Designing a nanobody against a DUF4142 protein

The surface this nanobody covers is mostly helical, a strip of leucine, methionine, alanine, isoleucine and valine bordered by polar and charged side chains. It belongs to a DUF4142 domain-containing protein from Pseudohongiella acticola. Every structure and binding outcome here is computed rather than measured.

Target: MEDDDMSKDTIDAKDFVEKASAKGIAEIETARMALEEGGPSVVAFARMMIADHTEANDELKAIARRANLEIADDATLMDQAKAMILSVRSGESFDEAYIKNQINAHEQTTNLFERASHSEIPEISAFARQKLPKLHEHLHMANELKARQDASSAH

Starting nanobody: QVQLQESGGGLVQPGGSLRLSCAASGFTLIIRIMGWFRQAPGKEREFVAASITSDGSTNYADSVKGRFTISTDNAKNTVYLQMNSLNSGDTAVYYCAALAKRPGTSFFRGGRIYWGQGTQVTVSS

Backbone model:
């Protein structure tokens, strides 16, 4: 065992497909909330989240069908809880919570895809490697938005 | 349809404790998450604590961590909020909330947040 995360280096294909599709559902649907409630920079970020995660989930669905694996029907329960919390916020409070959630979610999804990039199943590892640069870009953008939010609150 | 009934609110001195209860009923829906929110006058409703019904895992607002504990009694379909070390900033109407969905639907398309009527907690200095 390498540290306190027992599955850090590997993930089986079934587990990856379930977790990745659930994460994609949460990303798409919370971004739809942000289109309704967010300020301009959050809305622009949310449009990108919808576009890129829809594309990724459609590709993942095709991979799952070929491999006879099941995609998730819903976001994870923790992501559903976060959406419940997010749904009662508005204005700047919404923007701050949404971006904080996005940083956390993309850290988790990046970790998941990094593990999948070592999969023995070629379609899984190729998919993960293909999507990682975009996931890193998303995380960078979310951190930039967070920094702007923090600077505005300090003034 | 999920119906939620809170109880246990009241007046308490700073440093005191209260235990809120929320009994859930209603009956064609799957309740996935139960939690507590609060709303002070002139402020927006804010998250306090949540518990995932399937595994009991919990999440807390930073302002209440270490002072509040959410728990459940599955036999009674009831969620509790134990509030310790109360201070004037905890004065609010506390709302029970449930995240529920119809069987066979996705949460984001078929799920809803159901709210109780609220119970007043007042911490008088």

Numbering is sequential along each chain, not by an antibody scheme. Each step mutates the incumbent, the best binder so far, and is compared with it.

Problem. What do L99F and S106D do to binding?

Solution. Predicted binding falls, and the incumbent stays. In the binder's CDR3, Leu99 rests against target Gln80 and Met84, while Ser106 grazes target Asp73 and Asp74. A new aspartate might be repelled by those acids, but the variant has no reliable pose to check this against.

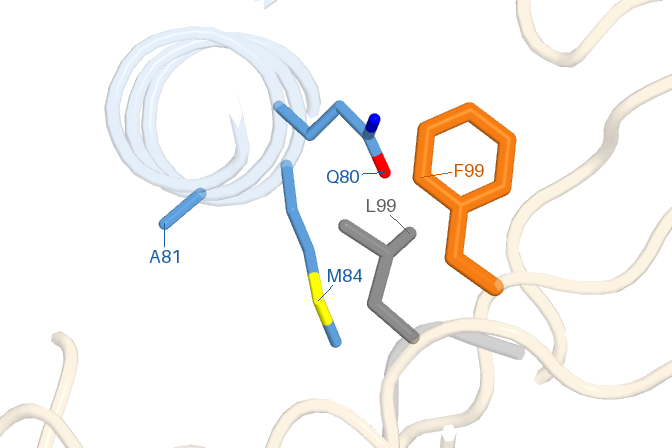
L99F near target Gln80, Ala81 and Met84, with the old side chain gray, the new one orange and target residues blue. Throughout, dashed lines are the polar contacts of just the one model drawn; some don't hold up in repeat predictions, and the text doesn't count them.

Problem. Does the variant with S54G and F108G bind more or less avidly than the incumbent?

Solution. About equally, by prediction, so it is not kept. Position 54 in CDR2 gives up only a faint contact. Binder Phe108 in CDR3 lies against target Ile25, Ala26, Glu29, Thr30, Ala75 and Ala83, whereas glycine merely brushes Glu29. New contacts may compensate, including a salt bridge from binder Lys101 to target Asp74 and binder Phe107 settling against target Glu29.

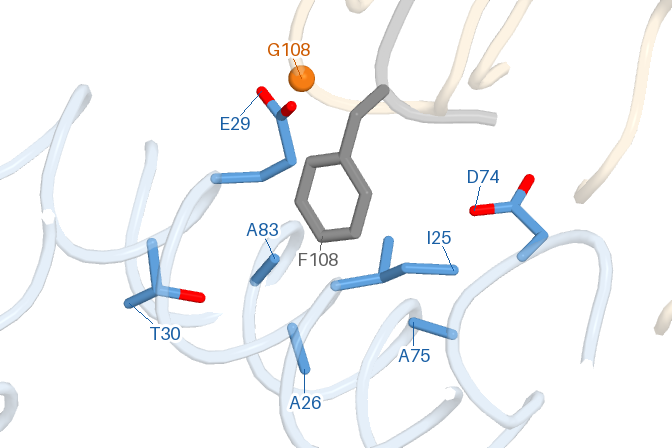
F108G near target Ile25, Glu29, Ala75 and Ala83.

Problem. Would you expect R32P with R102P to improve, impair or maintain binding?

Solution. Predicted binding improves greatly, and both mutations are carried forward. Binder Pro32 in CDR1 keeps the arginine's contact with target Leu77, while position 102 in CDR3 has no stable contact before or after. Elsewhere, binder Asp62 gains a salt bridge to target Lys100 and binder Ser106 a hydrogen bond to target Asp74, though some packing on target Gln80 and Met84 is lost. Proline restricts the backbone and may steady the loops, but neither mutation can be credited alone.

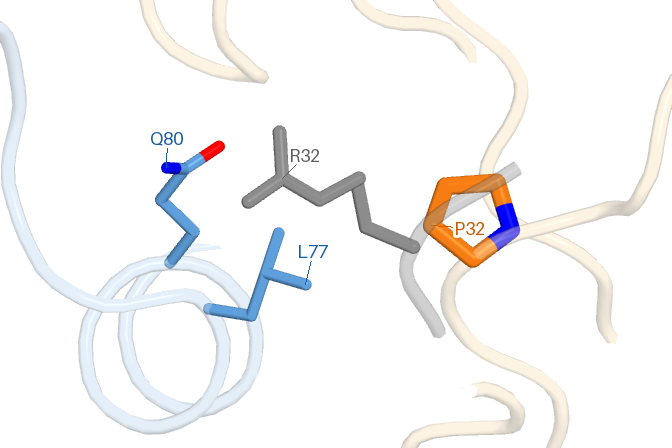
R32P near target Leu77 and Gln80.

Problem. What is the consequence of T58V and F108L?

Solution. Modelled binding is greatly reduced. Position 58 in CDR2 loses its light touch on target Met78. Binder Phe108 covers target Glu29, Gln80 and Ala83 in the incumbent, but leucine meets Ile28 and Glu29. The nanobody shifts and loses its links to target Lys100 and Asp74, which may explain the cost.

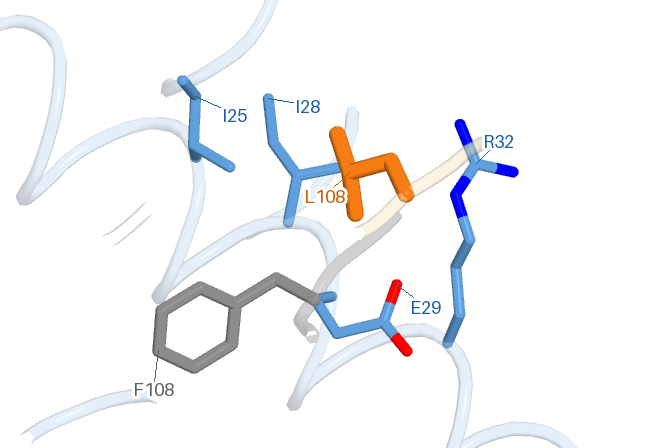
F108L near target Ile28 and Glu29, with the old binder laid onto the new pose.

Problem. Can you tell me whether I52T and F107V make binding tighter or weaker?

Solution. Weaker, by prediction. Binder Ile52 in CDR2 spans target Leu77 and Met78, while the smaller, more polar threonine holds only Leu77. In CDR3, Val107 still meets target Gln80 and Met84 but lacks the backbone hydrogen bond that Phe107 makes to Gln80. Either loss could matter.

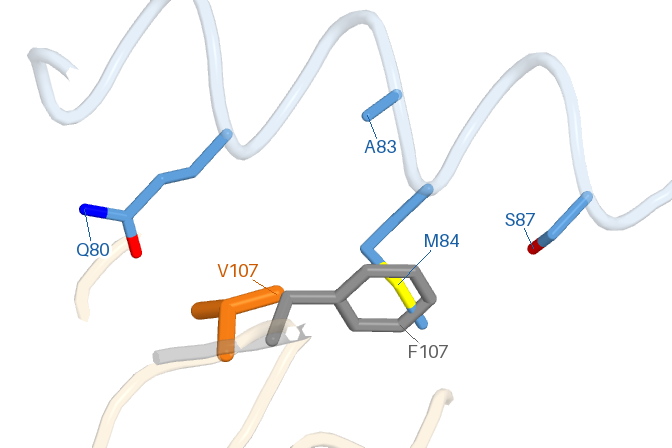
F107V near target Gln80 and Met84.

Problem. Are F108Y and I113L likely to help, harm or change nothing?

Solution. They are predicted to harm binding. Binder Tyr108 keeps the ring's partners and adds target Ala75, and Leu113 in CDR3 sits on target Met84 as isoleucine does. The contacts do not explain the decline.

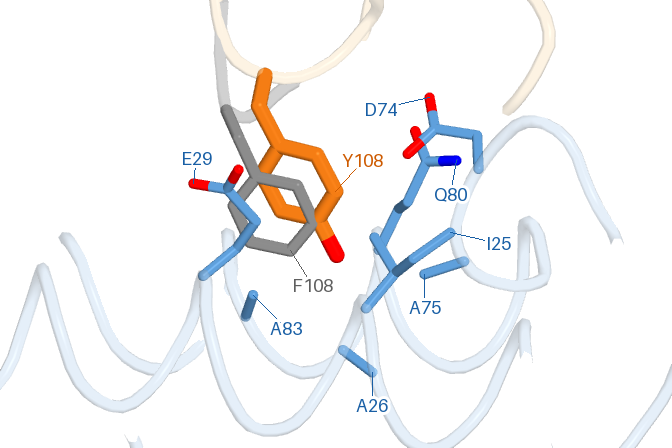
F108Y near target Glu29, Ala75, Gln80 and Ala83.

Problem. How would you summarise the effect of P32A and I52M?

Solution. Computed binding drops sharply. Binder Ala32 loses proline's contact with target Leu77, and binder Met52 keeps Leu77 but releases target Met78. Salt bridges from binder Asp62 and Arg109 to target Lys100 and Glu29, respectively, also disappear. A looser fit on the hydrophobic pair may unsettle the wider interface.

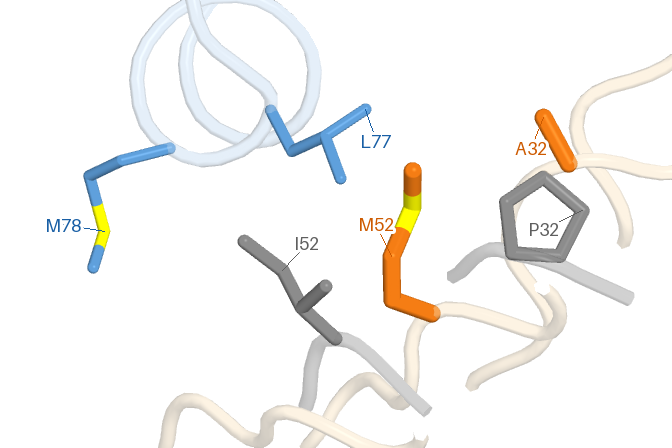
I52M and P32A near target Leu77 and Met78.

Problem. With I52D and I113F, does the nanobody bind more or less avidly?

Solution. Far less avidly, in the model. Binder Phe113 adds target Ile85 to the existing contact with Met84, but binder Asp52 scarcely reaches target Leu77 and Met78. Placing a charge beside those nonpolar side chains is a plausible penalty, although this step does not isolate it.

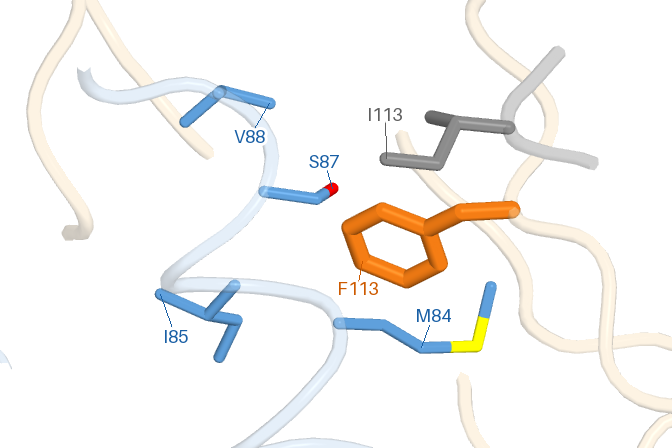
I113F near target Met84, Ile85 and Val88.

Problem. What is your estimate for T105I with F107Y?

Solution. Expected binding is badly impaired. Position 105 in CDR3 makes no lasting contact either way. Binder Tyr107 adds packing on target Ala83 and a hydrogen bond to Ser87, but loses the backbone bond to Gln80, and binder Arg109 loses its salt bridge to target Glu29. The new contacts may not repay those losses.

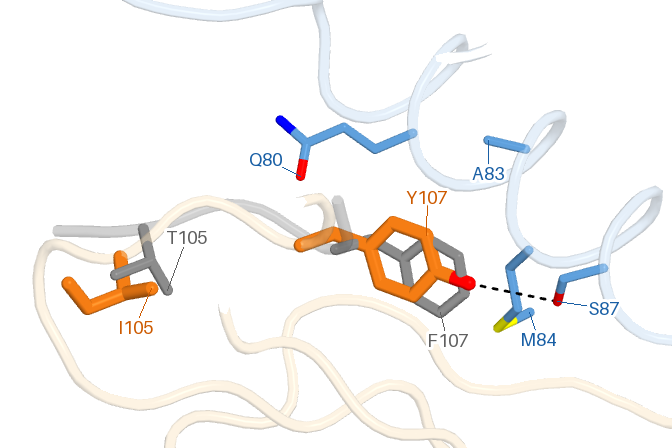
F107Y and T105I, with target Gln80, Ala83, Met84 and Ser87.

Problem. What follows when F107Y is paired with I52W?

Solution. Predicted binding is much reduced. Binder Tyr107 keeps the backbone bond to target Gln80 this time. Binder Trp52 leaves target Leu77 and spreads over Met78, Ala81 and Ile85, while framework Phe37 loses target Ile85 and the salt bridge to target Lys100 breaks. The bulky indole may crowd its neighbours, though tyrosine could share the blame.

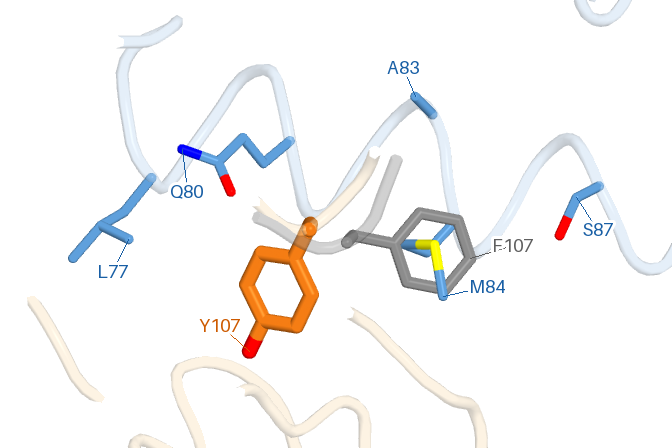
F107Y near target Leu77, Gln80 and Met84.

Problem. Do I33N and I113G strengthen or weaken the hold on the target?

Solution. They are predicted to weaken it greatly. Binder Ile33 in CDR1 covers target Ala81, and binder Ile113 covers target Met84. Both mutations remove hydrophobic surface, a likely cost, but the variant cannot be placed with enough certainty to describe its contacts.

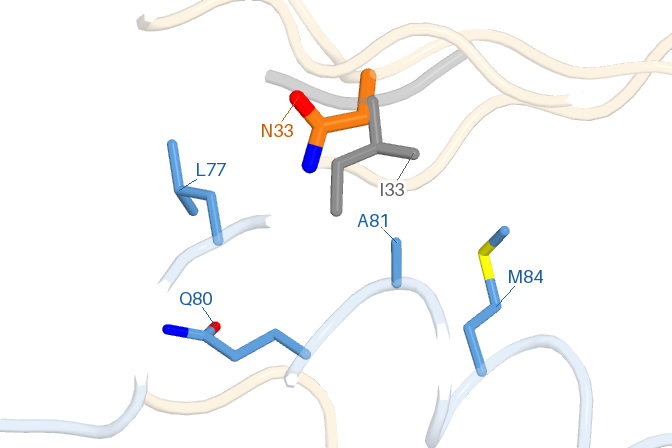
I33N near target Ala81 and Met84, with the variant laid onto the earlier design's pose.

Problem. Should L99F with F107I improve, impair or maintain binding?

Solution. Modelled binding improves, and this variant becomes the incumbent. Binder Phe99 reaches target Ile85 as well as Met84, where leucine meets only Met84. Binder Ile107 stays against target Gln80 and Met84 without the backbone bond, so that bond appears dispensable, and binder Phe108 gains target Ala75. Broader hydrophobic cover may explain the gain. Recall that L99F also appears in the first step, with a different partner and background: a pair's result is no verdict on either member.

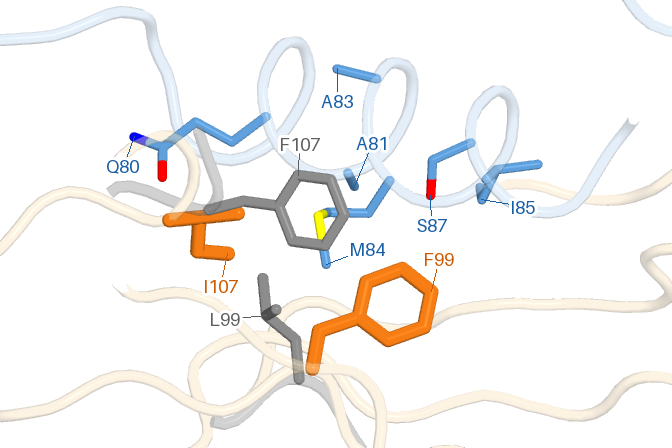
F107I and L99F near target Gln80, Met84 and Ile85.

Problem. What happens to binding with I33F and I107T?

Solution. It is predicted to decrease. Binder Phe33 extends from target Ala81 onto Gln80 and Met84, and binder Thr107 trades packing on Gln80 for a hydrogen bond. Meanwhile, binder Phe99 loses target Ile85, perhaps because the two rings compete for room.

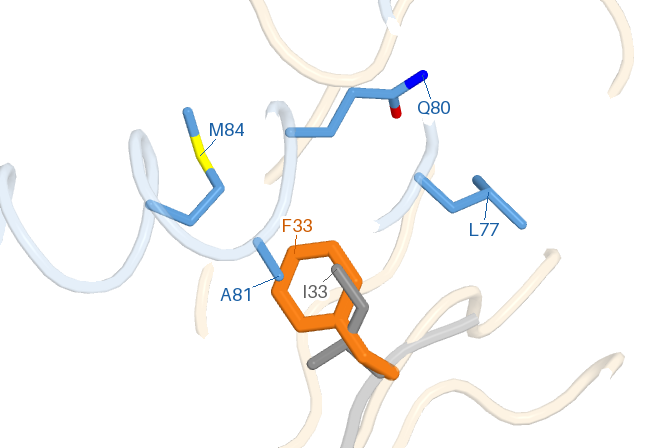
I33F near target Gln80, Ala81 and Met84.

Problem. Is the variant with T58L and F108L a more or less avid binder?

Solution. Far less avid, by computation. Binder Leu58 only skims target Met78, as threonine does. Binder Leu108 retains target Glu29 and Gln80 but loses Ala75 and Ala83. Leucine may be a poor substitute for the flat ring, although both steps that try it also change position 58.

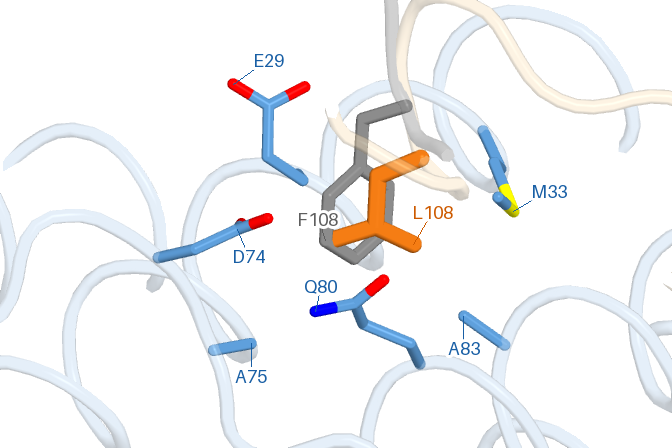
F108L near target Glu29, Ala75, Gln80 and Ala83.

Problem. Will I52L and R112L raise, lower or preserve affinity?

Solution. Predicted affinity is lower. Binder Leu52 keeps both target Leu77 and Met78, while position 112 in CDR3 loses a glancing contact with target Met84. Binder Ile107 gains a backbone bond to target Gln80, but binder Phe99 again loses target Ile85, a possible reason for the decline.

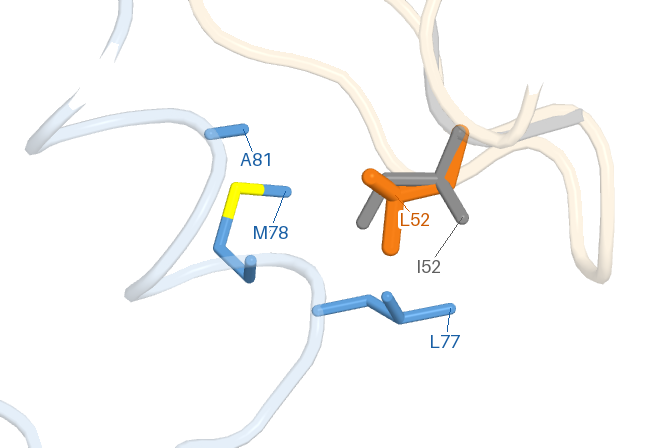
I52L near target Leu77, Met78 and Ala81.

Problem. How do I52F and F99I affect binding?

Solution. Predicted binding falls steeply. Binder Phe52 holds target Met78 but not Leu77, and binder Ile99 holds target Met84 but not Ile85. New hydrogen bonds to target Gln80 and a contact with target Met33 apparently cannot make up for leaving each hydrophobic pair half covered.

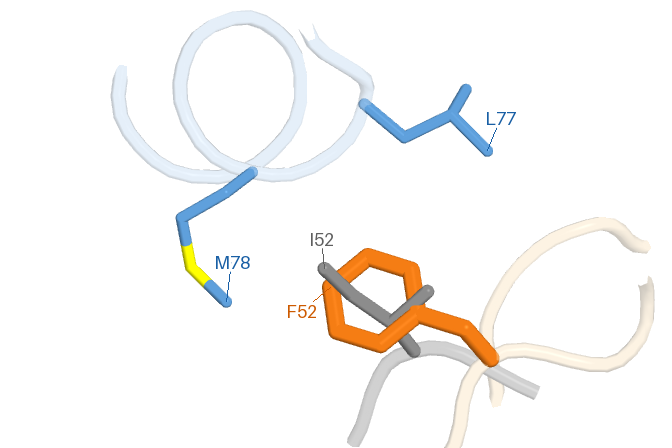
I52F near target Leu77 and Met78.

The best design carries R32P, L99F, R102P and F107I. Its interface is modelled with confidence, and it is predicted to bind far better than the start.

Final nanobody: QVQLQESGGGLVQPGGSLRLSCAASGFTLIIPIMGWFRQAPGKEREFVAASITSDGSTNYADSVKGRFTISTDNAKNTVYLQMNSLNSGDTAVYYCAAFAKPPGTSIFRGGRIYWGQGTQVTVSS

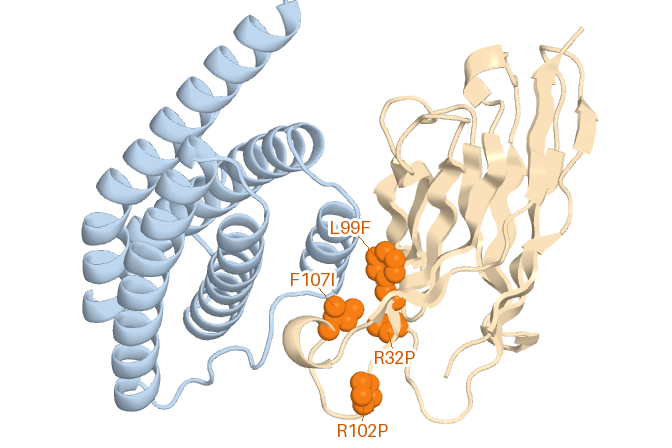
The final complex, with the target pale blue, the binder pale orange and the side chains that differ from the start as orange spheres.

What, then, does this target want? The predictions favor well-fitted hydrophobic cover along its helical face: binder Ile52 across target Leu77 and Met78, binder Ile33 on target Ala81, and binder Phe99, Ile107 and Ile113 around target Met84, with Phe99 also reaching target Ile85. Framework Phe37, Phe47 and Trp115 extend the cover over target Ile85 and Val88. Binder Phe108 spans target Glu29, Ala75, Gln80 and Ala83, although glycine there is tolerated alongside S54G in the starting design.

Around this core, the predictions favor the proline pair at binder positions 32 and 102, and polar links from binder Asp62, Ser106 and Arg109 to target Lys100, Asp74 and Glu29, respectively. They disfavor variants that replace binder Ile52, put tyrosine at 107, put leucine or tyrosine at 108, or strip hydrophobic surface from 33 and 113. Because the mutations all come in pairs, each preference for a single position remains an inference.